# Side-chain preferences of an antibody Fv against ribosomal protein uL24

The surface covered by this antibody Fv consists of strands and loops in which glutamates lie among aliphatic side chains. It belongs to the large ribosomal subunit protein uL24 of *Ruthia magnifica* subsp. *Calyptogena magnifica*. All structures and outcomes described here come from computation, and none has been measured.

Target sequence: MKKIKLNDEVIIITGKNKDSTGAVIKVLDSKVLVEGLNLAKKHVRSNPNAGVTGGITEIEVPLAVSNVAIYNSATKKADRVGIRTNKDGIKERFFKSNNEVIV

Starting design: VH: EVTLKESGPALVKPTQTLTLTCTFSGFPRPADSLRFGWIRQPPGKALEWLANINPKNKKNYNPSLKNRLTISKDTSKNQVVLTMTNMDPVDTATYYCARVRVRSLAVWGQGTMVTVSS VL: DIQMTQSPSSLSASVGDRVTITCLASEDIEEYLAWYQQKPGKAPKLLIYAADNLQSGVPSRFSGSGSGTDYTLTISSLQPEDFATYYCQQSFLYPWTFGGGTKVEIK

The predicted pose of the binder on its target:
């Protein structure tokens, strides 16, 4: 079970984007993409014959998972992910600071 | 949980400016960190994305509407506002606001029907 | 703009049928693909995000799959409440664009 999953709210803990929060939109092996953070401009080349319109957009550049932490909205702080077995015998993630389930 | 409600005129004359307000509530995060979009649907037709507003007032517009759109967010009133200039009968549609999350329209308002006619 | 082509545009099915709806993007959208359900007179409801992730509260009979340009929504056993119009939508590049819709009707 991965500690950081798609749709998790995370906070950047190092670098120029430190303290910014956002939802995880993609999970790679050792990296994540966080919505609206670490943006770069991308030129998408036009190809009318293949129906490719093209243009300039902003796209999230992957961040190392070591540079993000789970964000606990109840405490408004970075937190750590614990893994435990619930009453039904199913593994679940929880916020280590307050033992609340990470949904 | 979270709710969104669109409000505005049901009838608009051609050339007039449409102003729609989306009132949101029930979000567990600060209003200025939330992402919203506007979508429309002409009667019996497919959905069309209009605009997004993101944190730090970053905005994206459907270029097919050639500078007719303005989106804004008033966090003190929990409102997102869409303004569309130079309305035409082809703009007759149901207009929706939606909460954007993970690049998806996760929560939708009920929609408001706007008819453009003389 | 990225064109989203849905097929079929409509279909008739019986309760209990397995239903498959396809969505073809005009270029690679890197799994930035969502599926919505819309019933007459109602707002759309998110079913699937990021190609294959089930939205909270959506029944497990709904599933999404695909990559690159080809995406599929599957309903494993159609229920009476599933008769609706379904839309795919890409969010890779602006403008975000929707498919033309697939109307699922009672046979």
């Amino acid at each position: 079970m991965k500690k950081i999953k798609l749709n998790d709210e995370v906070i950047i803990i190092t670098g120029k984007n430190k303290d910014s929060t956002g939802a995880v939109i993609k999970v790679l092996d050792s990296k994540v993409l966080v919505e609206g953070l670490n943006l770069a401009k991308k030129h998408v080349r036009s190809n009318p014959n293949a129906g490719v319109t093209g243009g300039i957009t902003e796209i999230e550049v992957p961040l190392a998972v070591s540079n993000v932490a789970i964000y606990n909205s109840a405490t408004k702080k970075a937190d750590r992910v614990g893994i435990r077995t619930n009453k039904d015998g199913i593994k679940e993630r929880f916020f280590k600071s307050n033992n609340e389930v990470i949904v | 949980e979270v709710t969104l409600k669109e409000s505005g005129p049901a009838l608009v004359k051609p050339t007039q400016t449409l102003t729609l307000t989306c009132t949101f509530s029930g979000f567990p995060r600060p209003a200025d960190s939330l992402r919203f979009g506007w979508i429309r649907q002409p009667p019996g037709k497919a959905l069309e994305w209009l605009a997004n507003i993101n944190p730090k007032n970053k905005k994206n517009y459907n270029p097919s509407l050639k500078n007719r759109l303005t989106i804004s967010k008033d966090t003190s009133k929990n409102q997102v506002v869409l303004t569309m200039t130079n309305m035409d009968p082809v703009d007759t549609a149901t207009y929706y606001c939606a909460r954007v999350r993970v690049r998806s329209l996760a929560v939708w308002g009920q929609g408001t029907m706007v008819t453009v006619s003389s | 703009d990225i064109q989203m082509t849905q097929s079929p545009s409509s279909l008739s099915a019986s309760v209990g049928d397995r239903v498959t709806i396809t969505c073809l993007a005009s270029e690679d959208i890197e799994e930035y693909l969502a599926w919505y359900q819309q019933k007459p007179g109602k707002a759309p409801k998110l079913l699937i995000y990021a190609a294959d992730n089930l939205q909270s509260g959506v029944p497990s009979r709904f599933s999404g799959s695909g990559s690159g340009t080809d995406y599929t929504l599957t309903i494993s056993s159609l229920q009476p409440e599933d008769f609706a119009t379904y839309y795919c939508q890409q969010s890779f590049l602006y403008p975000w664009t929707f498919g033309g819709g697939t109307k699922v009707e009672i046979k």

Binder residues are labelled HC (heavy chain) or LC (light chain) and numbered sequentially along each chain. Each mutant is compared with the working design, meaning the best design up to that point.

## 1. HC position 29

With valine in place of HC Arg29, predicted affinity rises, and the edit is carried forward. The CDR-H1 arginine forms a salt bridge with target Glu9, whereas valine finds no steady partner. LC Leu93 also loses target Val44, so the contacts do not explain the gain.

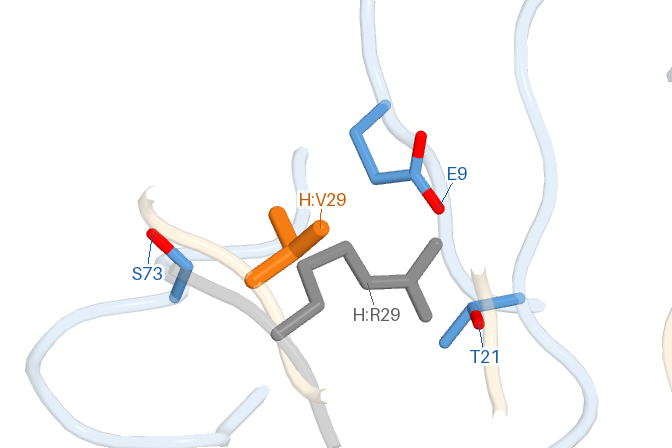
Valine (orange) in place of HC Arg29 (gray), with target Glu9, Thr21 and Ser73 (blue). Throughout, dashed lines are the polar contacts of just the one model drawn; the discussion ignores those that don't recur across predictions.

## 2. LC position 94

Proline in place of LC Tyr94 leaves predicted affinity about level and is not adopted. Neither residue holds the target steadily from this CDR-L3 position, yet the pose shifts. Among other changes, HC Asp32 gains a salt bridge to target Lys76 while HC Arg101 loses its hydrogen bonds to target Asn7, exchanges that may cancel.

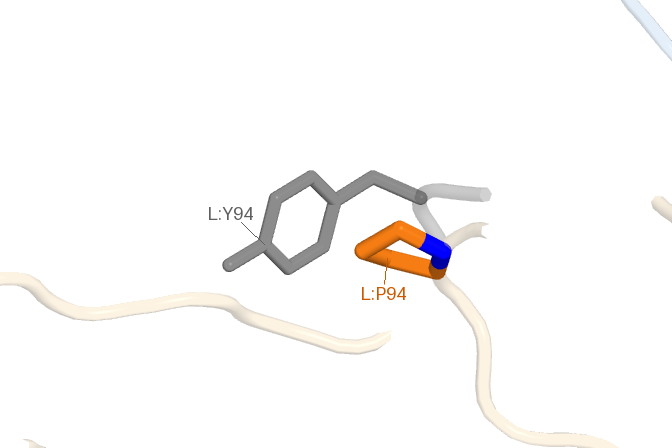
Proline in place of LC Tyr94, with no target residue near enough to draw.

## 3. LC positions 50 and 93

This mutant combines serine in place of LC Ala50 with histidine in place of LC Leu93. Predicted affinity falls sharply. The original residues, in CDR-L2 and CDR-L3, rest against target Leu6 and Thr57 respectively, but the mutant cannot be placed reliably. Added polarity may spoil this packing, although neither edit can be blamed individually.

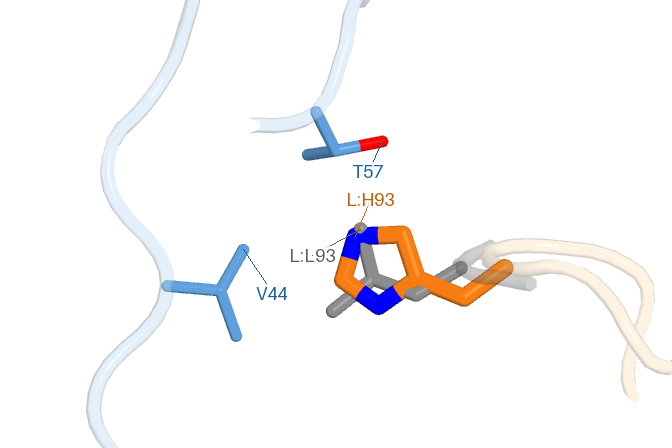
Histidine in place of LC Leu93, beside target Val44 and Thr57.

## 4. HC position 103

Isoleucine in place of HC Arg103 brings a large fall in predicted affinity. This CDR-H3 arginine pairs with target Glu60 and hydrogen-bonds through its backbone to target Glu35. The mutant has no dependable binding geometry, plausibly because isoleucine cannot supply the charge that anchors the loop.

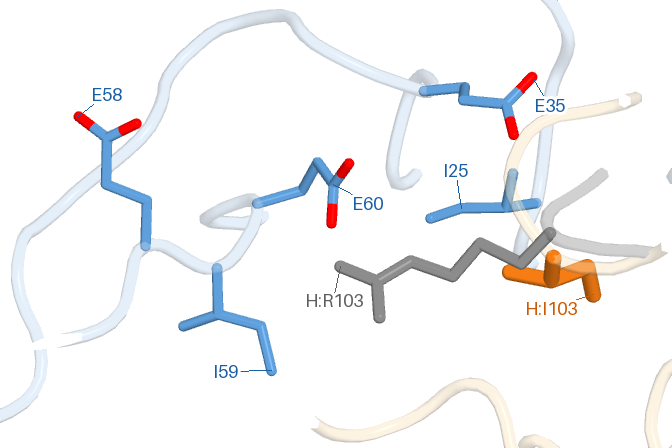
Isoleucine in place of HC Arg103, overlaid on the earlier pose, with target Ile25, Glu35 and Glu60.

## 5. HC position 58 and LC position 49

With phenylalanine in place of HC Lys58 and glutamate in place of LC Tyr49, predicted affinity falls steeply. The CDR-H2 lysine forms a salt bridge with target Glu58, and the framework tyrosine covers target Leu6 and Asn7. The mutant's placement is uncertain. Both edits make the binder more negative, which probably suits this acidic site poorly.

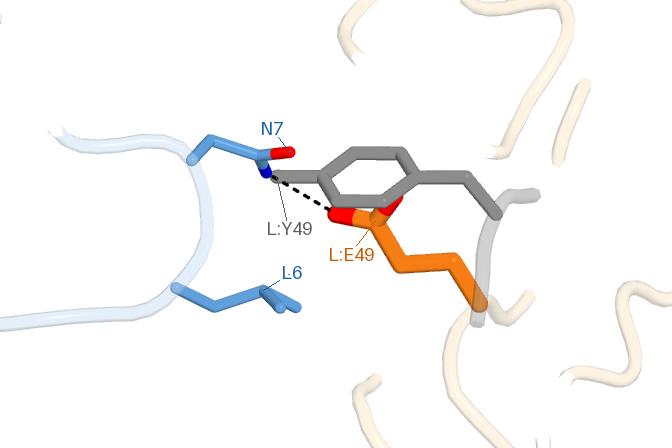
Glutamate in place of LC Tyr49, near target Leu6 and Asn7.

## 6. HC position 35

Given isoleucine in place of HC Arg35, predicted affinity rises greatly, and this mutant becomes the working design. The CDR-H1 arginine engages target Glu35 through a salt bridge, a hydrogen bond and packing, of which isoleucine retains only the packing.

Nearby, HC Pro30 now meets target Tyr71 and HC Ser33 hydrogen-bonds to target Thr21, although LC Tyr32 and LC Asn53 lose contacts. The compact side chain may let CDR-H1 settle more closely against the target.

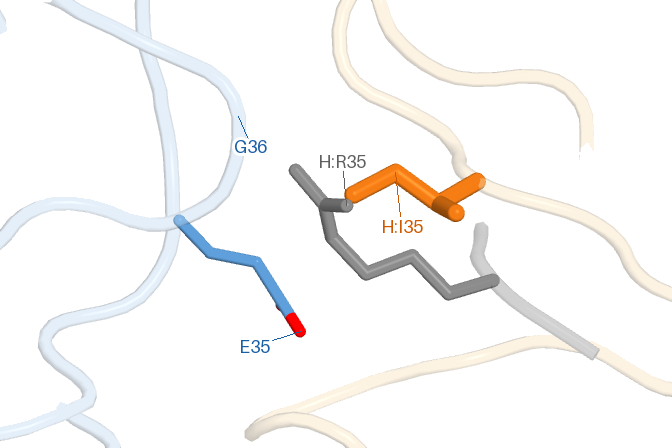
Isoleucine in place of HC Arg35, with target Glu35 and Gly36.

## 7. HC position 35

The next mutant carries histidine in place of HC Ile35, and predicted affinity falls sharply. Histidine only grazes target Glu35, and CDR-H1 loses contacts with target Glu9, Thr21 and Tyr71. The polar ring appears to unsettle the surrounding loop.

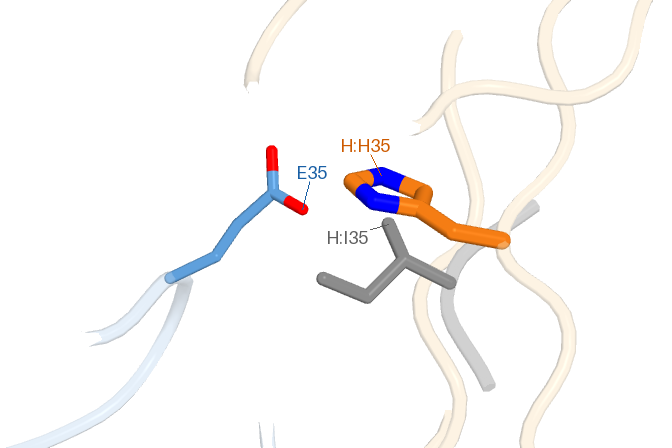
Histidine in place of HC Ile35, beside target Glu35.

## 8. HC position 101

With serine in place of HC Arg101, predicted affinity falls a long way. From CDR-H3, arginine hydrogen-bonds to target Asn7, pairs with target Glu9 and lies against target Ala23. Serine makes only glancing contacts, presumably lacking both the reach and the charge for this network.

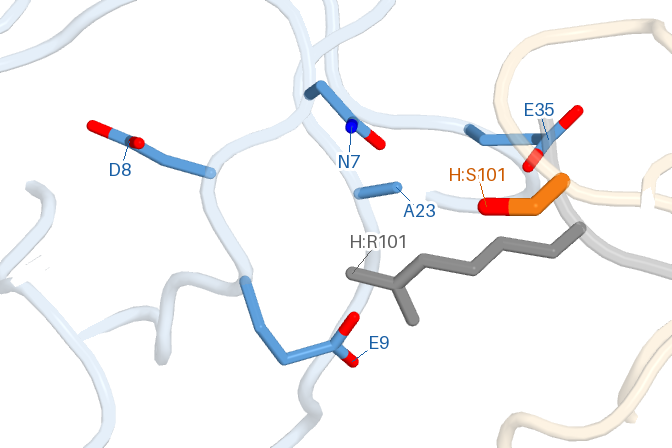
Serine in place of HC Arg101, with target Asn7, Glu9 and Ala23.

## 9. HC position 35

Valine in place of HC Ile35 makes little difference to predicted affinity, so isoleucine stays. Contact with target Glu35 becomes marginal, while HC Lys58 gains packing against target Leu39. A compact, branched, nonpolar shape may matter more here than direct contact.

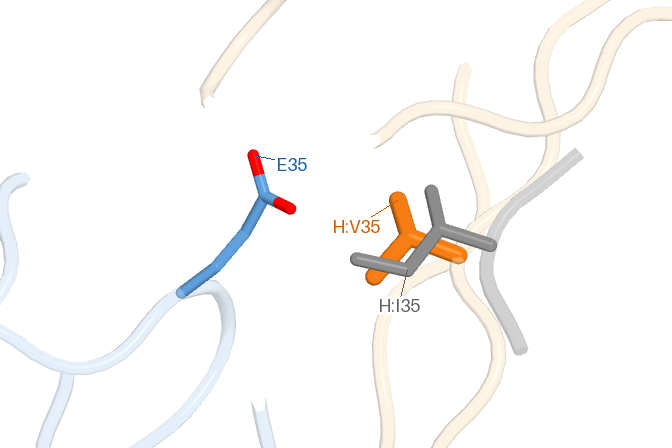
Valine in place of HC Ile35, near target Glu35.

## 10. HC positions 35 and 58

Threonine in place of HC Ile35 accompanies proline in place of HC Lys58, and predicted affinity falls. Threonine has no lasting target contact, while proline rests on target Leu39 but forfeits the salt bridge to target Glu58. Either change could be responsible.

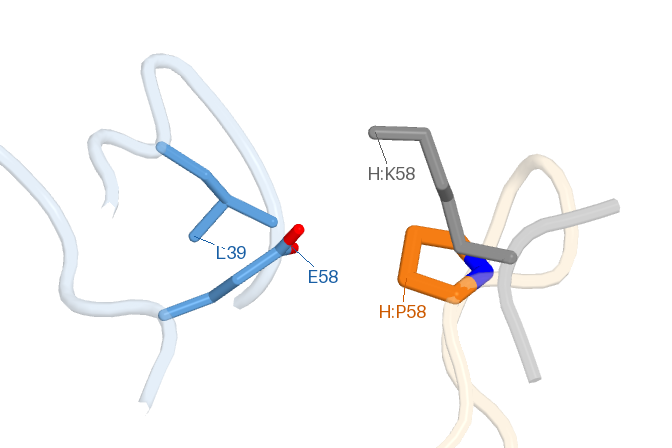
Proline in place of HC Lys58, with target Leu39 and Glu58.

## 11. LC position 27

With asparagine in place of LC Glu27, predicted affinity holds roughly steady, and the edit is set aside. The CDR-L1 glutamate lies against target Val52, whereas asparagine merely brushes target Ala50. This packing seems to contribute little.

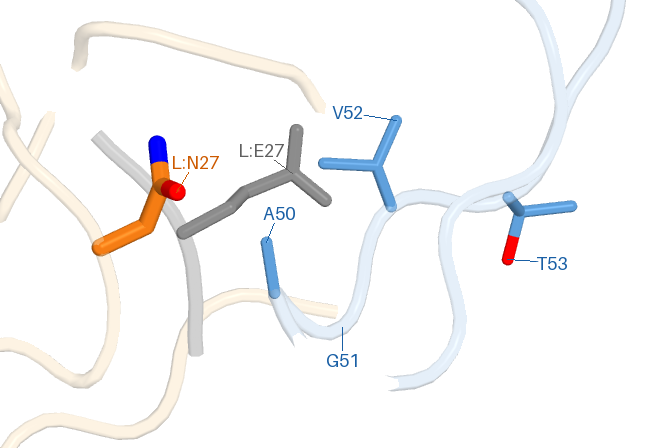
Asparagine in place of LC Glu27, near target Ala50 and Val52.

## 12. HC position 35

Glutamine in place of HC Ile35 produces a steep fall in predicted affinity. Glutamine scarcely meets target Glu35, and the CDR-H1 contacts lost with histidine disappear again, although LC Asn53 regains target Leu6. A longer polar side chain seems poorly accommodated even when flexible and uncharged.

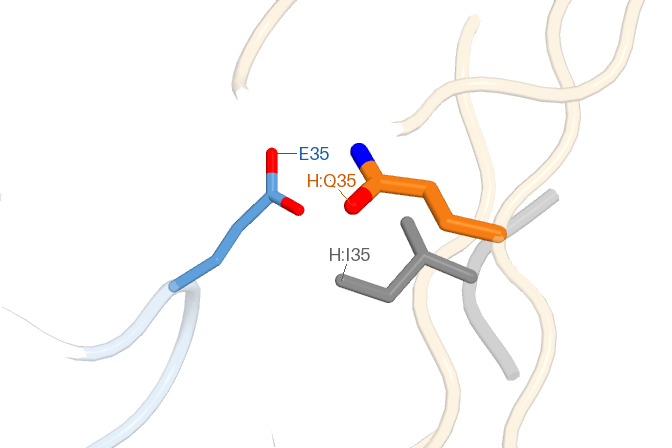
Glutamine in place of HC Ile35, beside target Glu35.

## 13. HC position 101

When leucine stands in place of HC Arg101, predicted affinity falls. The hydrogen bonds to target Asn7 and the salt bridge to target Glu9 give way to faint contacts. The penalty is smaller than with serine, perhaps because leucine preserves some bulk, though their contacts do not distinguish them.

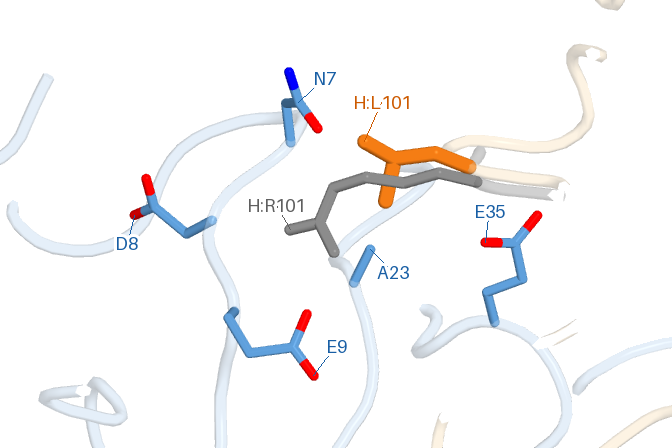
Leucine in place of HC Arg101, with target Asn7, Glu9 and Ala23.

## 14. HC position 28 and LC position 94

This mutant pairs serine in place of HC Pro28 with proline in place of LC Tyr94. Predicted affinity rises, and both edits enter the working design. Before and after, HC position 28 in CDR-H1 only skims target Tyr71 and Ser73, as LC position 94 does target Thr57.

Elsewhere, HC Pro55 gains target Gly36 and LC Glu27 loses target Val52. Because proline restricts the backbone, altered loop shapes are a plausible cause. The LC edit was neutral alone, but in an earlier background, so the credit cannot be assigned.

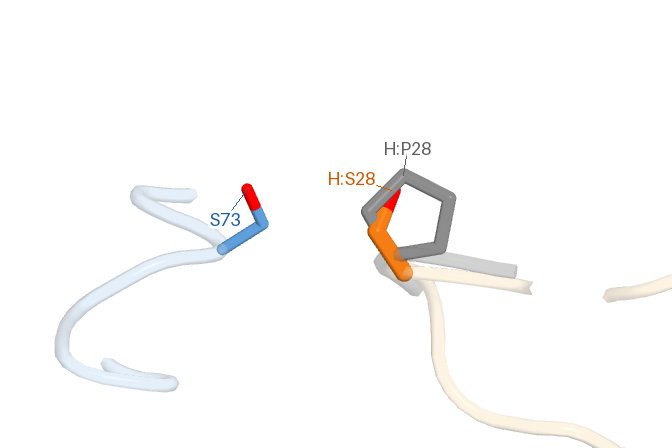
Serine in place of HC Pro28, near target Ser73.

## 15. HC positions 28 and 30

With histidine in place of HC Ser28 and asparagine in place of HC Pro30, predicted affinity falls. Proline sits against target Thr21 and Tyr71, whereas neither new residue keeps a steady contact. HC Ser33 also switches its hydrogen bond from target Thr21 to target Glu9. Losing the rigid ring may rearrange CDR-H1, but the histidine could contribute too.

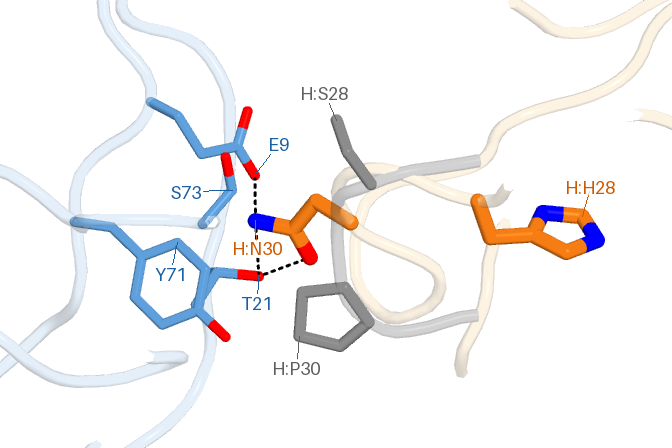
Histidine in place of HC Ser28 and asparagine in place of HC Pro30, with target Glu9, Thr21, Tyr71 and Ser73.

## 16. HC position 35

For lysine in place of HC Ile35, the fall in predicted affinity is large. Lysine keeps the packing against target Glu35 and adds a salt bridge, but CDR-H1 loses contacts with target Thr21, and HC Pro55 leaves target Gly36. As with arginine, the charge pair apparently costs more in neighbouring fit than it returns.

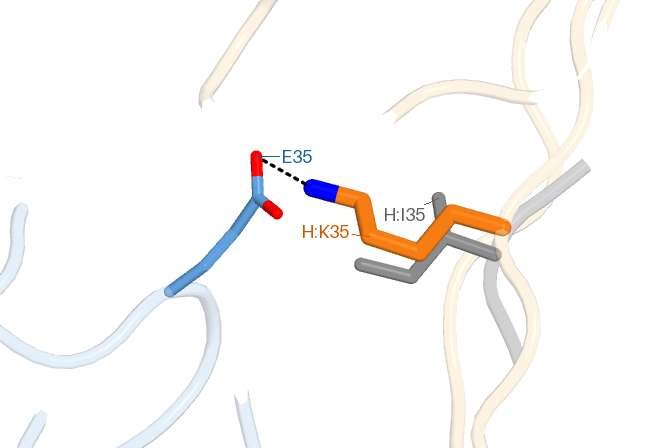
Lysine in place of HC Ile35, beside target Glu35.

## 17. HC position 28

Leucine in place of HC Ser28 leaves predicted affinity essentially unchanged, and serine is retained. Both only brush target Tyr71 and Ser73, suggesting that the interface asks little of this side chain.

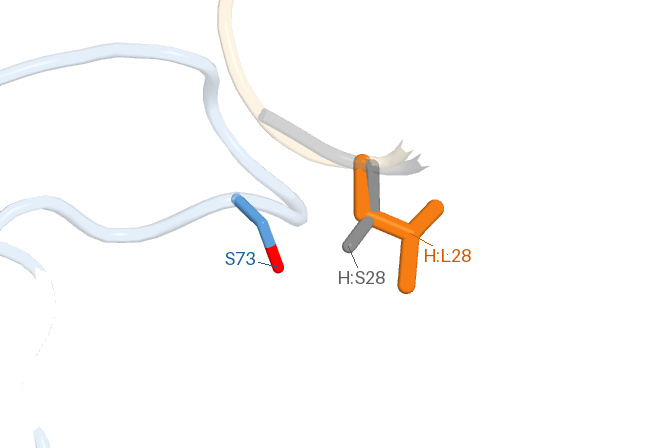
Leucine in place of HC Ser28, near target Ser73.

## The resulting design and the target's preferences

The best design overall is mutant 14, whose predicted affinity is far above that of the start. It carries HC Ser28, HC Val29, HC Ile35 and LC Pro94, and its interface is modelled with confidence.

Final design: VH: EVTLKESGPALVKPTQTLTLTCTFSGFSVPADSLIFGWIRQPPGKALEWLANINPKNKKNYNPSLKNRLTISKDTSKNQVVLTMTNMDPVDTATYYCARVRVRSLAVWGQGTMVTVSS VL: DIQMTQSPSSLSASVGDRVTITCLASEDIEEYLAWYQQKPGKAPKLLIYAADNLQSGVPSRFSGSGSGTDYTLTISSLQPEDFATYYCQQSFLPPWTFGGGTKVEIK

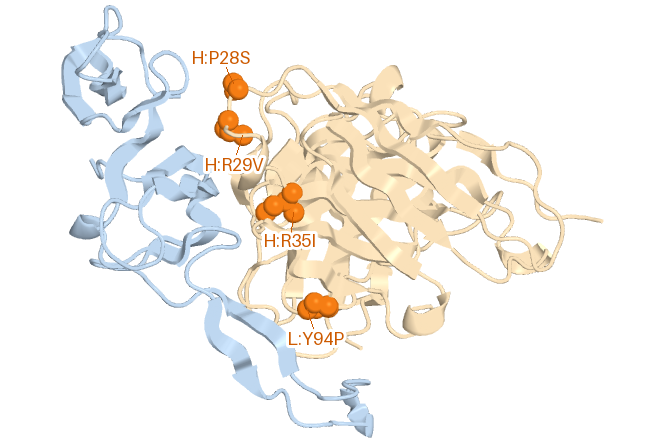
The final complex, with the target pale blue, the binder pale orange and side chains that differ from the start as orange spheres.

The predictions favor long, positive side chains in CDR-H3, with HC Arg101 facing target Asn7 and Glu9, and HC Arg103 facing target Glu60. Between them, nonpolar HC Val102 covers target Leu6 and Ile25, though it was never varied. Paired edits give more tentative support for keeping the charge of HC Lys58 and the packing of HC Pro30, LC Tyr49, LC Ala50 and LC Leu93.

In CDR-H1, the predictions favor compact nonpolar residues: valine over arginine at HC position 29, and isoleucine or valine at HC position 35, which appear to let the loop lie against target Thr21 and Tyr71. They disfavor removing either of the two CDR-H3 arginines above, and placing long or bulky polar residues at HC position 35, even those that form a salt bridge with target Glu35.